The patch of Cas2 covered by this nanobody ran along one face of a helix, basic at one end and more hydrophobic at the other, and spread onto a neighbouring strand and nearby loops. Cas2 is a bacterial CRISPR-associated endoribonuclease. All the complexes described here were models, and the binding outcomes were predicted from them rather than measured. Residues are numbered sequentially along each chain, not by an antibody scheme.

The target sequence was: MRIVLFFDLPVTTKVARRHYTRFHAFLLRDGYDMLQFSVYSRLCNGMDQSQKHLVRIEQNLPPEGSIRTLCLTDKQFGRMQHWIGAPTQHEKKVTSQQLILL

The starting nanobody was: QVQLVESGGGSVQAGGSLRLSCAASGNTRLIFAMGWFRQGPGKEREGVASIITRDGSTYYTDSVKGRFTISQDNAKNTIYLQMNSLKPEDTAMYFCAGKAIPTDVVLDPDDYTYWGRGTQVTVSS

Co-folded model of the target and the binder:
């Protein structure tokens, strides 16, 4: 199971950019991989663990902007199309039958 | 996650030249822009030059325009600062930095997330 996070955060003031940077750093520390700017994903071990991850997001919210999350199965996430660019290393570890054997 | 390593600092006489290098490694996809910052004794860190890695757009503080040139080699994940016509006022610790926020505000050190350890540049009169 994967949590996918999308945000649109204000960047027009120095305070807003500080909040952006802090939230970005929090996501990386909390085990998220940045798929592309403003889009992140992390592995989640079942629905109970997903709630713990969502609670930590709520505790670290910036004061303004839009933040959305979506929980996907590994199969749904593995169906992601890559039209331009390469998958991240984190995506490669979790998108195939070979990852199950690891 | 991201590691930045500067090189090329040293001592030079006024009017001389130096070339700084900064190699990025690790998850370099996290970097929207890279820049050079400097801090003199008892002074605040200030922006010198920056480059947006995707399109190669460059930005300079006024005091270095026409003397300094930032460039990149994307195949090596490396940026450079060519410093010509050096002045004693250019004496500082020079830092490479990486910016995670995708905005055009690119010379403010408070907007940068990843930092190198710095390299000393000393310009004698």
């Amino acid at each position: 199971m994967r949590i996918v996070l999308f945000f649109d955060l204000p960047v027009t003031t120095k305070v807003a950019r500080r909040h952006y940077t802090r939230f970005h750093a929090f996501l990386l520390r909390d085990g998220y991989d940045m798929l592309q700017f403003s889009v992140y994903s992390r592995l989640c071990n079942g629905m109970d663990q997903s709630q713990k991850h969502l609670v930590r997001i709520e505790q670290n919210l910036p004061p303004e902007g839009s933040i959305r999350t979506l929980c996907l199965t590994d199969k749904q996430f593995g169906r992601m199309q890559h039209w331009i660019g390469a998958p991240t290393q984190h995506e490669k570890k979790v998108t195939s039958q070979q990852l199950i054997l690891l | 996650q991201v590691q930045l390593v500067e090189s090329g600092g040293g001592s030079v006489q006024a009017g001389g030249s130096l070339r700084l290098s900064c190699a990025a490694s690790g998850n370099t996809r996290l970097i929207f822009a890279m820049g050079w910052f400097r801090q003199g004794p008892g002074k605040e860190r200030e922006g010198v030059a920056s480059i947006i890695t995707r399109d190669g757009s460059t930005y300079y503080t006024d005091s270095v325009k026409g003397r300094f040139t930032i460039s990149q080699d994307n195949a090596k994940n490396t940026i450079y600062l060519q410093m010509n016509s050096l002045k004693p006022e250019d004496t500082a610790m020079y830092f490479c930095a990486g910016k995670a926020i995708p905005t055009d505000v690119v010379l403010d050190p408070d907007d940068y997330t990843y930092w190198g350890r710095g390299t000393q540049v000393t310009v004698s009169s």

In the starting model, the binder's CDR3 lay against the helix. Its Asp108 and Asp110 formed salt bridges with target Lys14, and Asp111 did so with target Arg17. Binder residues 100 to 105 packed among the target's Val11, Arg17, Tyr20, His24 and Phe37, while binder Tyr114 hydrogen-bonded to His24. CDR1 covered the adjoining surface, with Leu30 on target Leu28 and Met34, Phe32 on target Phe37, and Arg29 on target Thr88. Every swap below was made in the binder, on the running best of the time.

Round 1 tried Leu30→Ser + Ala100→Trp, which was predicted to be harmful. Leu30 had rested on the target's Leu28 and Met34, and Ala100 on its His24, but the variant could not be placed reliably on Cas2. Serine offers little to a greasy surface, and tryptophan needs far more room than alanine, so either swap could have been responsible.

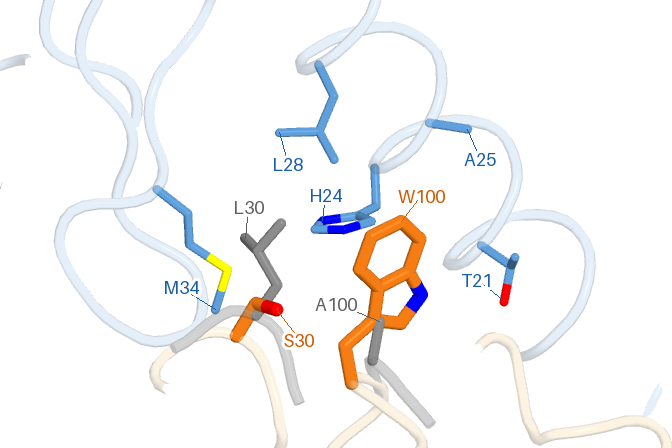
Ala100→Trp + Leu30→Ser near target His24, Leu28 and Met34, with old side chains in gray, new ones in orange and target residues in blue. These views use one predicted model apiece and draw its polar contacts as dashes; some don't hold up in repeat predictions, and the text doesn't count them.

In round 2, Leu30→Asn + Asp111→Leu gave what was expected to be a weaker binder, and no dependable pose emerged. Asparagine is close to leucine in size but brings a polar amide to target Leu28 and Met34. Leucine at 111 might still have packed along target Arg17, but it could not replace the aspartate's salt bridge.

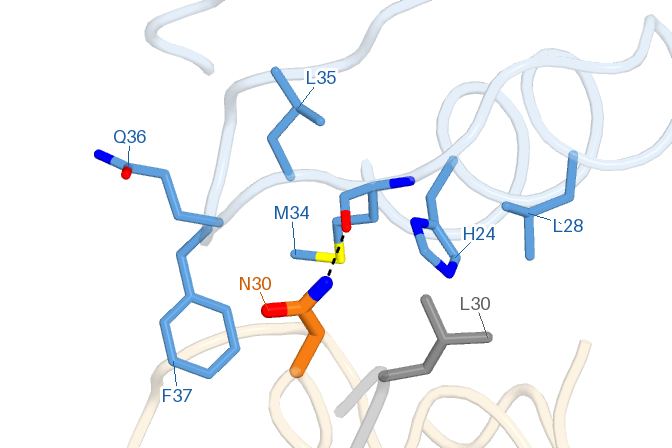
Leu30→Asn, with target His24, Leu28, Met34 and Phe37 around it.

Pro102→Lys + Asp110→Ser, in round 3, was predicted to do harm. Pro102 had packed against the aromatic rings of target Tyr20 and Phe37, and Asp110 had paired with target Lys14. The new arrangement was too uncertain to read. Both swaps made CDR3 more positive, which plausibly suited it poorly to a basic stretch of helix.

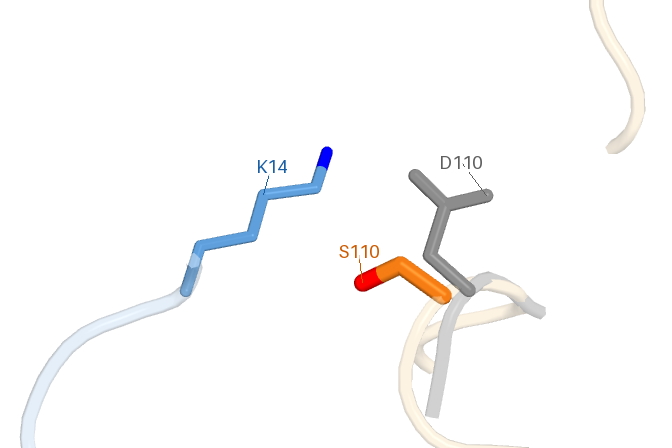
Asp110→Ser beside the target's Lys14.

Round 4 combined Leu30→Lys + Pro102→Ile, and a weaker binder was the prediction. The model did not settle on a binding mode. Lysine put a charge where leucine had met target Leu28 and Met34. Isoleucine kept position 102 hydrophobic, but it lacked the ring with which proline restrains a backbone and presents a compact face to aromatic side chains.

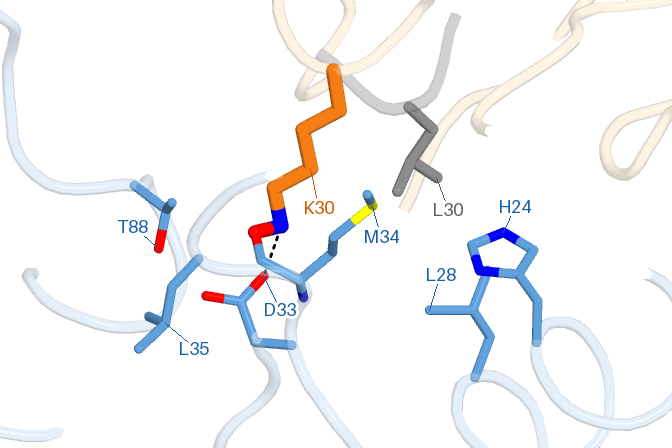
Leu30→Lys near target Leu28, Asp33 and Met34.

Arg29→Asn + Pro102→Trp followed in round 5 and was predicted to be harmful. Arg29 had reached target Thr88, and Pro102 had lain on target Tyr20 and Phe37. With no trustworthy pose for the variant, I could only suspect that the indole was too bulky for the proline's place, and the asparagine's share stayed unknown.

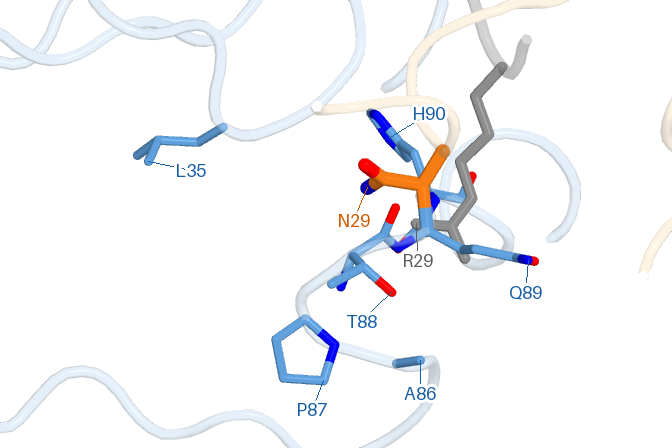
Arg29→Asn alongside target Leu35 and the stretch from Ala86 to His90.

With Ile101→Tyr + Pro102→Leu, round 6 produced a design expected to bind more weakly. Ile101 had nestled among target Val11, Arg17 and Tyr20, so this pair altered adjacent residues in the middle of the interface. The variant's position on the target was uncertain. A larger ring next to a more flexible backbone may have spoiled the loop's fit.

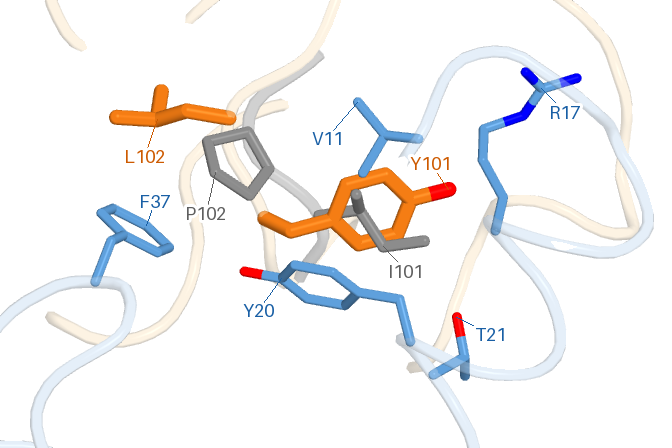
Ile101→Tyr + Pro102→Leu, laid onto the earlier design's pose, with target Val11, Arg17, Tyr20 and Phe37.

Round 7 brought Val105→His + Asp108→Phe, a combination predicted to be harmful. Val105 had packed on target Arg17, and Asp108 had formed a salt bridge with target Lys14. Aromatic rings can pair favorably with such cations, but no convincing complex appeared to show that here. Losing the carboxylate was one reasonable explanation, and crowding at 105 was another.

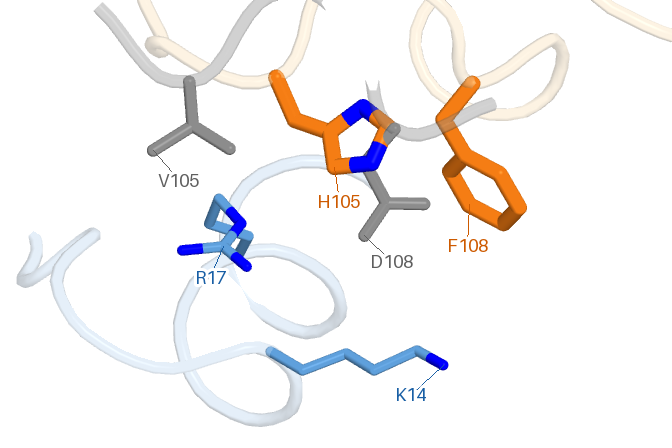
Val105→His + Asp108→Phe next to target Lys14 and Arg17.

The round 8 variant, Arg29→Phe + Asp111→Tyr, was expected to be a weaker binder. It replaced the arginine on target Thr88 and the aspartate on target Arg17, and its docking remained unresolved. As in round 2, the acid facing Arg17 was gone, which suggested that the charge mattered, although a second swap clouded both comparisons.

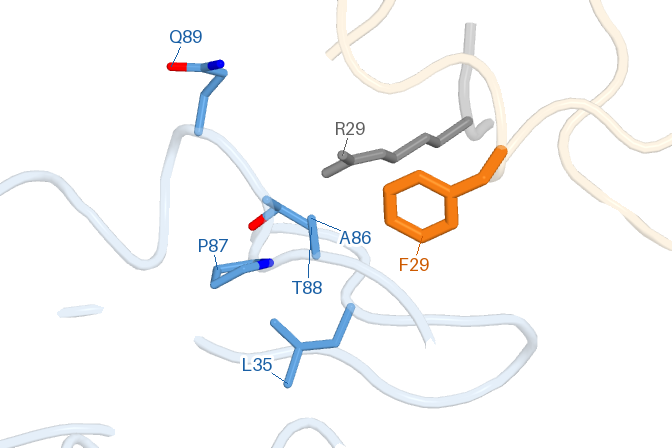
Arg29→Phe near target Leu35, Pro87 and Thr88.

In round 9, Arg29→Ser + Lys99→Leu was expected to be a much stronger binder, and it became the running best. Ser29 gave up the packing on target Thr88 and only grazed target Met34 and Phe37. Position 99 had no consistent contact with Cas2 as either lysine or leucine. Elsewhere, binder Thr103 gained packing on target Arg17, while Ala100 and Tyr114 lost their hold on target His24.

These contacts did not account for so large a gain. Both swaps removed a positive charge from a binder facing a partly basic surface, and Leu99 may have helped shape CDR3 from within. Those were inferences, and neither swap could be credited alone.

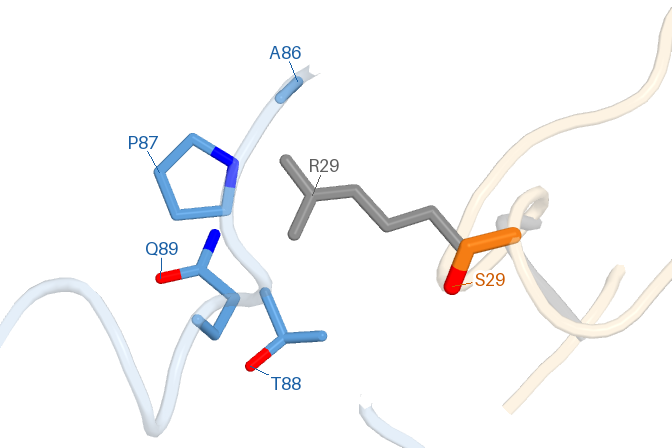
Arg29→Ser beside target Ala86, Pro87, Thr88 and Gln89.

Built on that design, round 10 tested Ser29→Arg + Ile31→Pro and was predicted to be very harmful. The restored arginine hydrogen-bonded to the backbone of target Leu35 and Ala86 and packed on Leu35 and Thr88. Pro31, like the isoleucine before it, merely brushed target Phe37. The binder's Ala100 and Tyr114 regained target His24, but Leu30 lost target Met34 and Pro102 lost target Phe37. The new polar contacts apparently did not make up for that hydrophobic packing, whether it was the arginine or the proline that disturbed it.

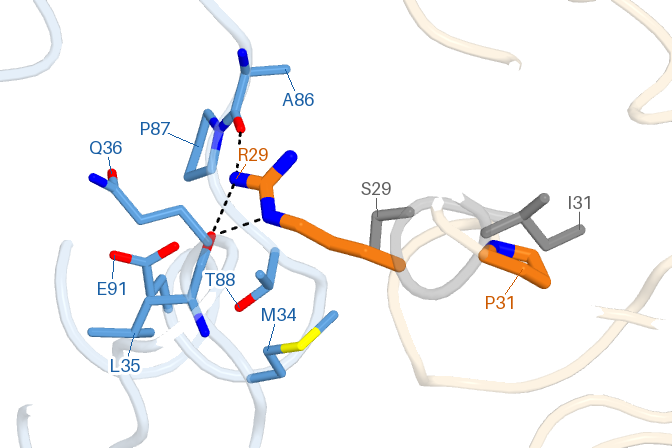
Ser29→Arg + Ile31→Pro, with target Met34, Leu35, Ala86 and Thr88 among the residues drawn.

Round 11 made the conservative swaps Leu30→Val + Phe32→Met, and the result was expected to be a far weaker binder. Val30 still packed on target Leu28 and Met34 and also touched His24, while Met32 stayed on target Phe37. However, binder Pro102 again lost Phe37. Trading an aromatic ring for a flexible chain, or shortening the side chain at 30, may have loosened the way the loops closed around that residue.

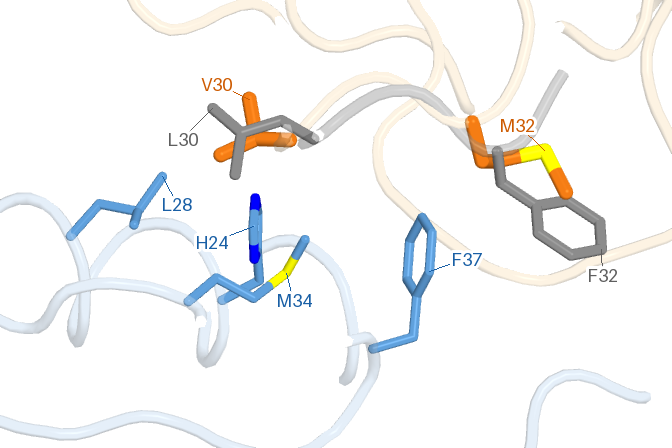
Leu30→Val + Phe32→Met against target His24, Leu28, Met34 and Phe37.

For Ile101→Gln + Pro102→Trp, in round 12, the prediction was severe harm. The original pair had covered target Val11, Arg17, Tyr20 and Phe37, and their replacements yielded no credible pose. Glutamine brought polarity to a site that had held a hydrocarbon, and tryptophan probably raised the same problem of bulk as in round 5.

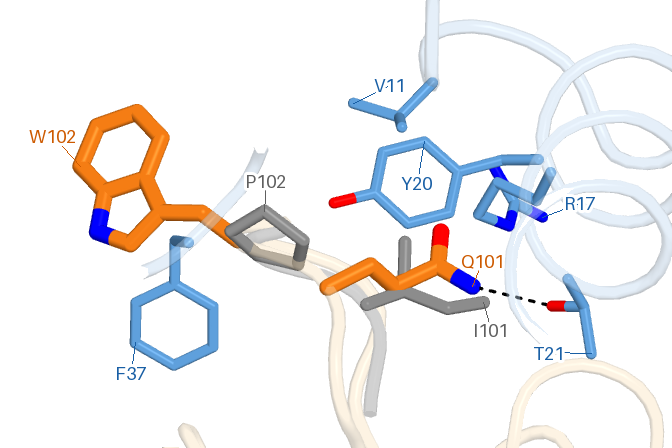
Ile101→Gln + Pro102→Trp among target Val11, Arg17, Tyr20 and Phe37.

Round 13, Thr103→Ala + Asp111→Asn, was expected to give a much weaker binder. Thr103 had packed on target Val11 and Arg17, and Asp111 had formed the salt bridge to that same arginine. The modelling could not locate the variant with any assurance. Asparagine keeps roughly the shape of aspartate without its charge, which again pointed to the ion pair, though trimming the threonine could also have cost packing.

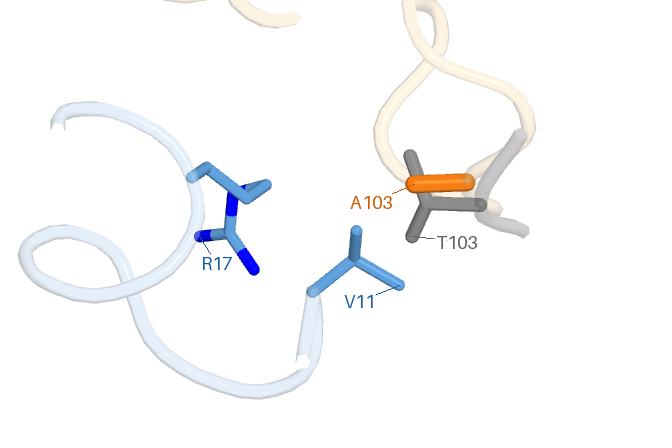
Thr103→Ala near target Val11 and Arg17.

Ile101→Leu + Pro102→Phe came in round 14 and was predicted to be strongly harmful. Leu101 kept the isoleucine's partners, target Val11, Arg17 and Tyr20, but Phe102 held only Phe37 and no longer packed on Tyr20. The binder shifted as well. Its Leu30 picked up target Gln36, and Ala100 gained packing on His24 and a backbone hydrogen bond to Tyr20. Meanwhile, binder Thr103 left target Val11, and Asp110 lost its packing on target Lys14. My reading was that the altered pair fitted only by displacing the rest of the loop.

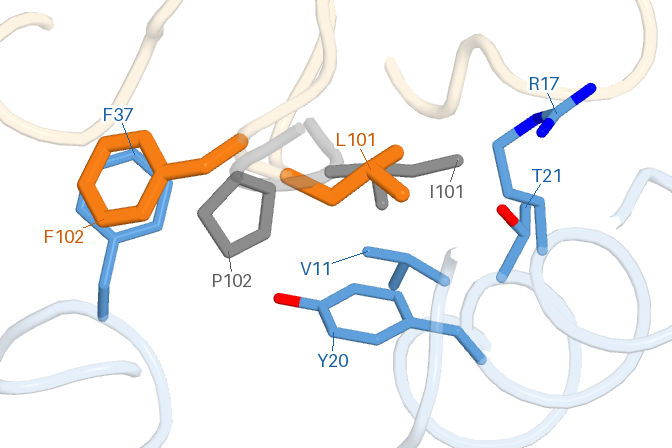
Ile101→Leu + Pro102→Phe with target Val11, Arg17, Tyr20 and Phe37.

In round 15, Leu30→Asn + Asp55→Ser made for a far weaker binder by prediction. Asn30 stayed on target Met34 but lost Leu28, and binder Ala100 returned to target His24. Position 55, in CDR2, made no lasting contact before or after. The loss of hydrophobic cover on Leu28 was the more direct explanation, though removing a negative charge at 55 could have contributed from a distance.

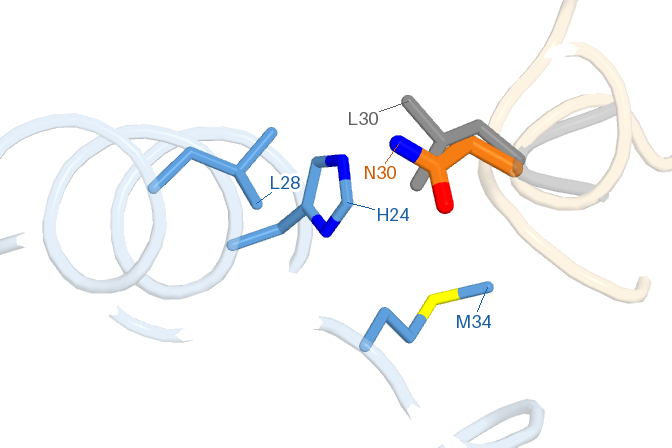
Leu30→Asn facing target His24, Leu28 and Met34.

Round 16 paired Ser29→Ile + Phe32→Trp, which was predicted to be helpful and took over as the running best. Ile29 made only glancing contact, touching target Leu35 and Thr88 as well as the Met34 and Phe37 that serine had grazed. Trp32 packed on target Phe37, as phenylalanine had. The broader ring may have covered Phe37 more fully, and isoleucine may have suited the hydrophobic rim, but their contributions could not be separated.

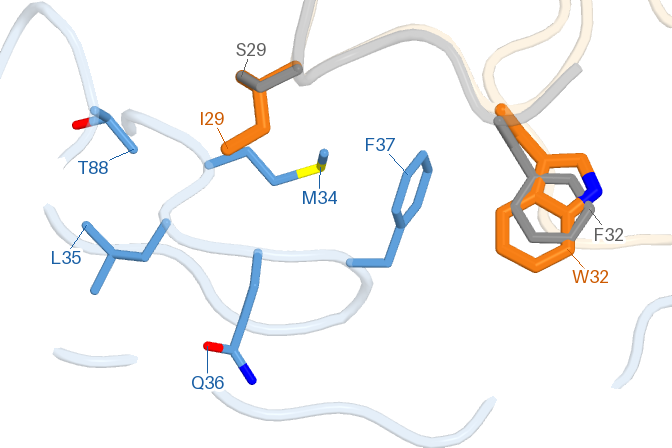
Ser29→Ile + Phe32→Trp near target Met34, Leu35, Phe37 and Thr88.

On this new background, round 17 introduced Ile101→Tyr + Pro102→Trp, and the design was expected to be a much weaker binder. No well-defined complex replaced the old packing on target Val11, Arg17, Tyr20 and Phe37. Large rings side by side probably overfilled a space that had suited compact residues.

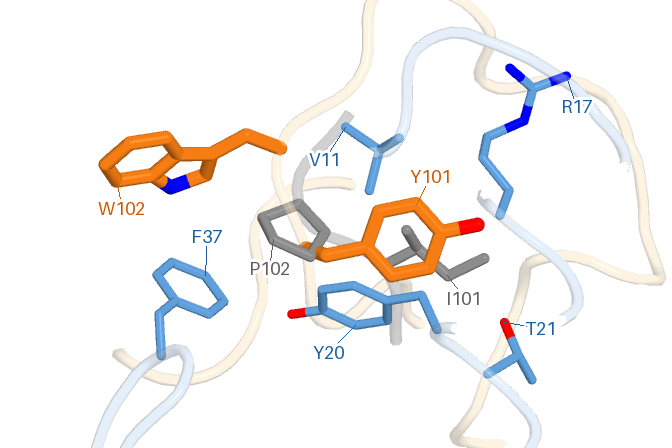
Ile101→Tyr + Pro102→Trp beside target Val11, Arg17, Tyr20 and Phe37.

The best design overall was the one from round 16, which differed from the start by Arg29→Ile + Phe32→Trp + Lys99→Leu. It was expected to be a much stronger binder than the starting nanobody, and its interface was modelled with confidence.

Its sequence was: QVQLVESGGGSVQAGGSLRLSCAASGNTILIWAMGWFRQGPGKEREGVASIITRDGSTYYTDSVKGRFTISQDNAKNTIYLQMNSLKPEDTAMYFCAGLAIPTDVVLDPDDYTYWGRGTQVTVSS

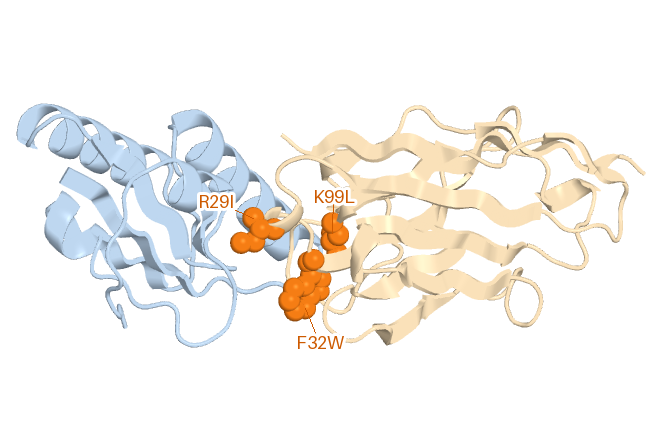
The whole final complex, with the target in pale blue, the binder in pale orange and the side chains that differ from the start as orange spheres.

Taken together, the predictions favored a binder that met the basic end of this helix with acids and the neighbouring surface with closely fitted hydrophobic residues. In CDR3, that meant Asp108 and Asp110 on target Lys14, and Asp111 on target Arg17, with small Thr103 and Val105 packing alongside. Compact Ile101 and Pro102 covered target Val11, Tyr20 and Phe37. In CDR1, the models favored leucine at 30 for target Leu28 and Met34, and an aromatic ring at 32 for target Phe37, with tryptophan in the best design. That design also had uncharged residues at 29 and 99, and needed no steady contact with target His24.

The predictions went against variants that removed the CDR3 acids, put polar or shorter side chains at 30, enlarged 101 or replaced Pro102. They also went against those that gained peripheral contacts while losing central packing. Because every swap came with a partner, these preferences rested on recurring patterns, and no single residue's effect was isolated.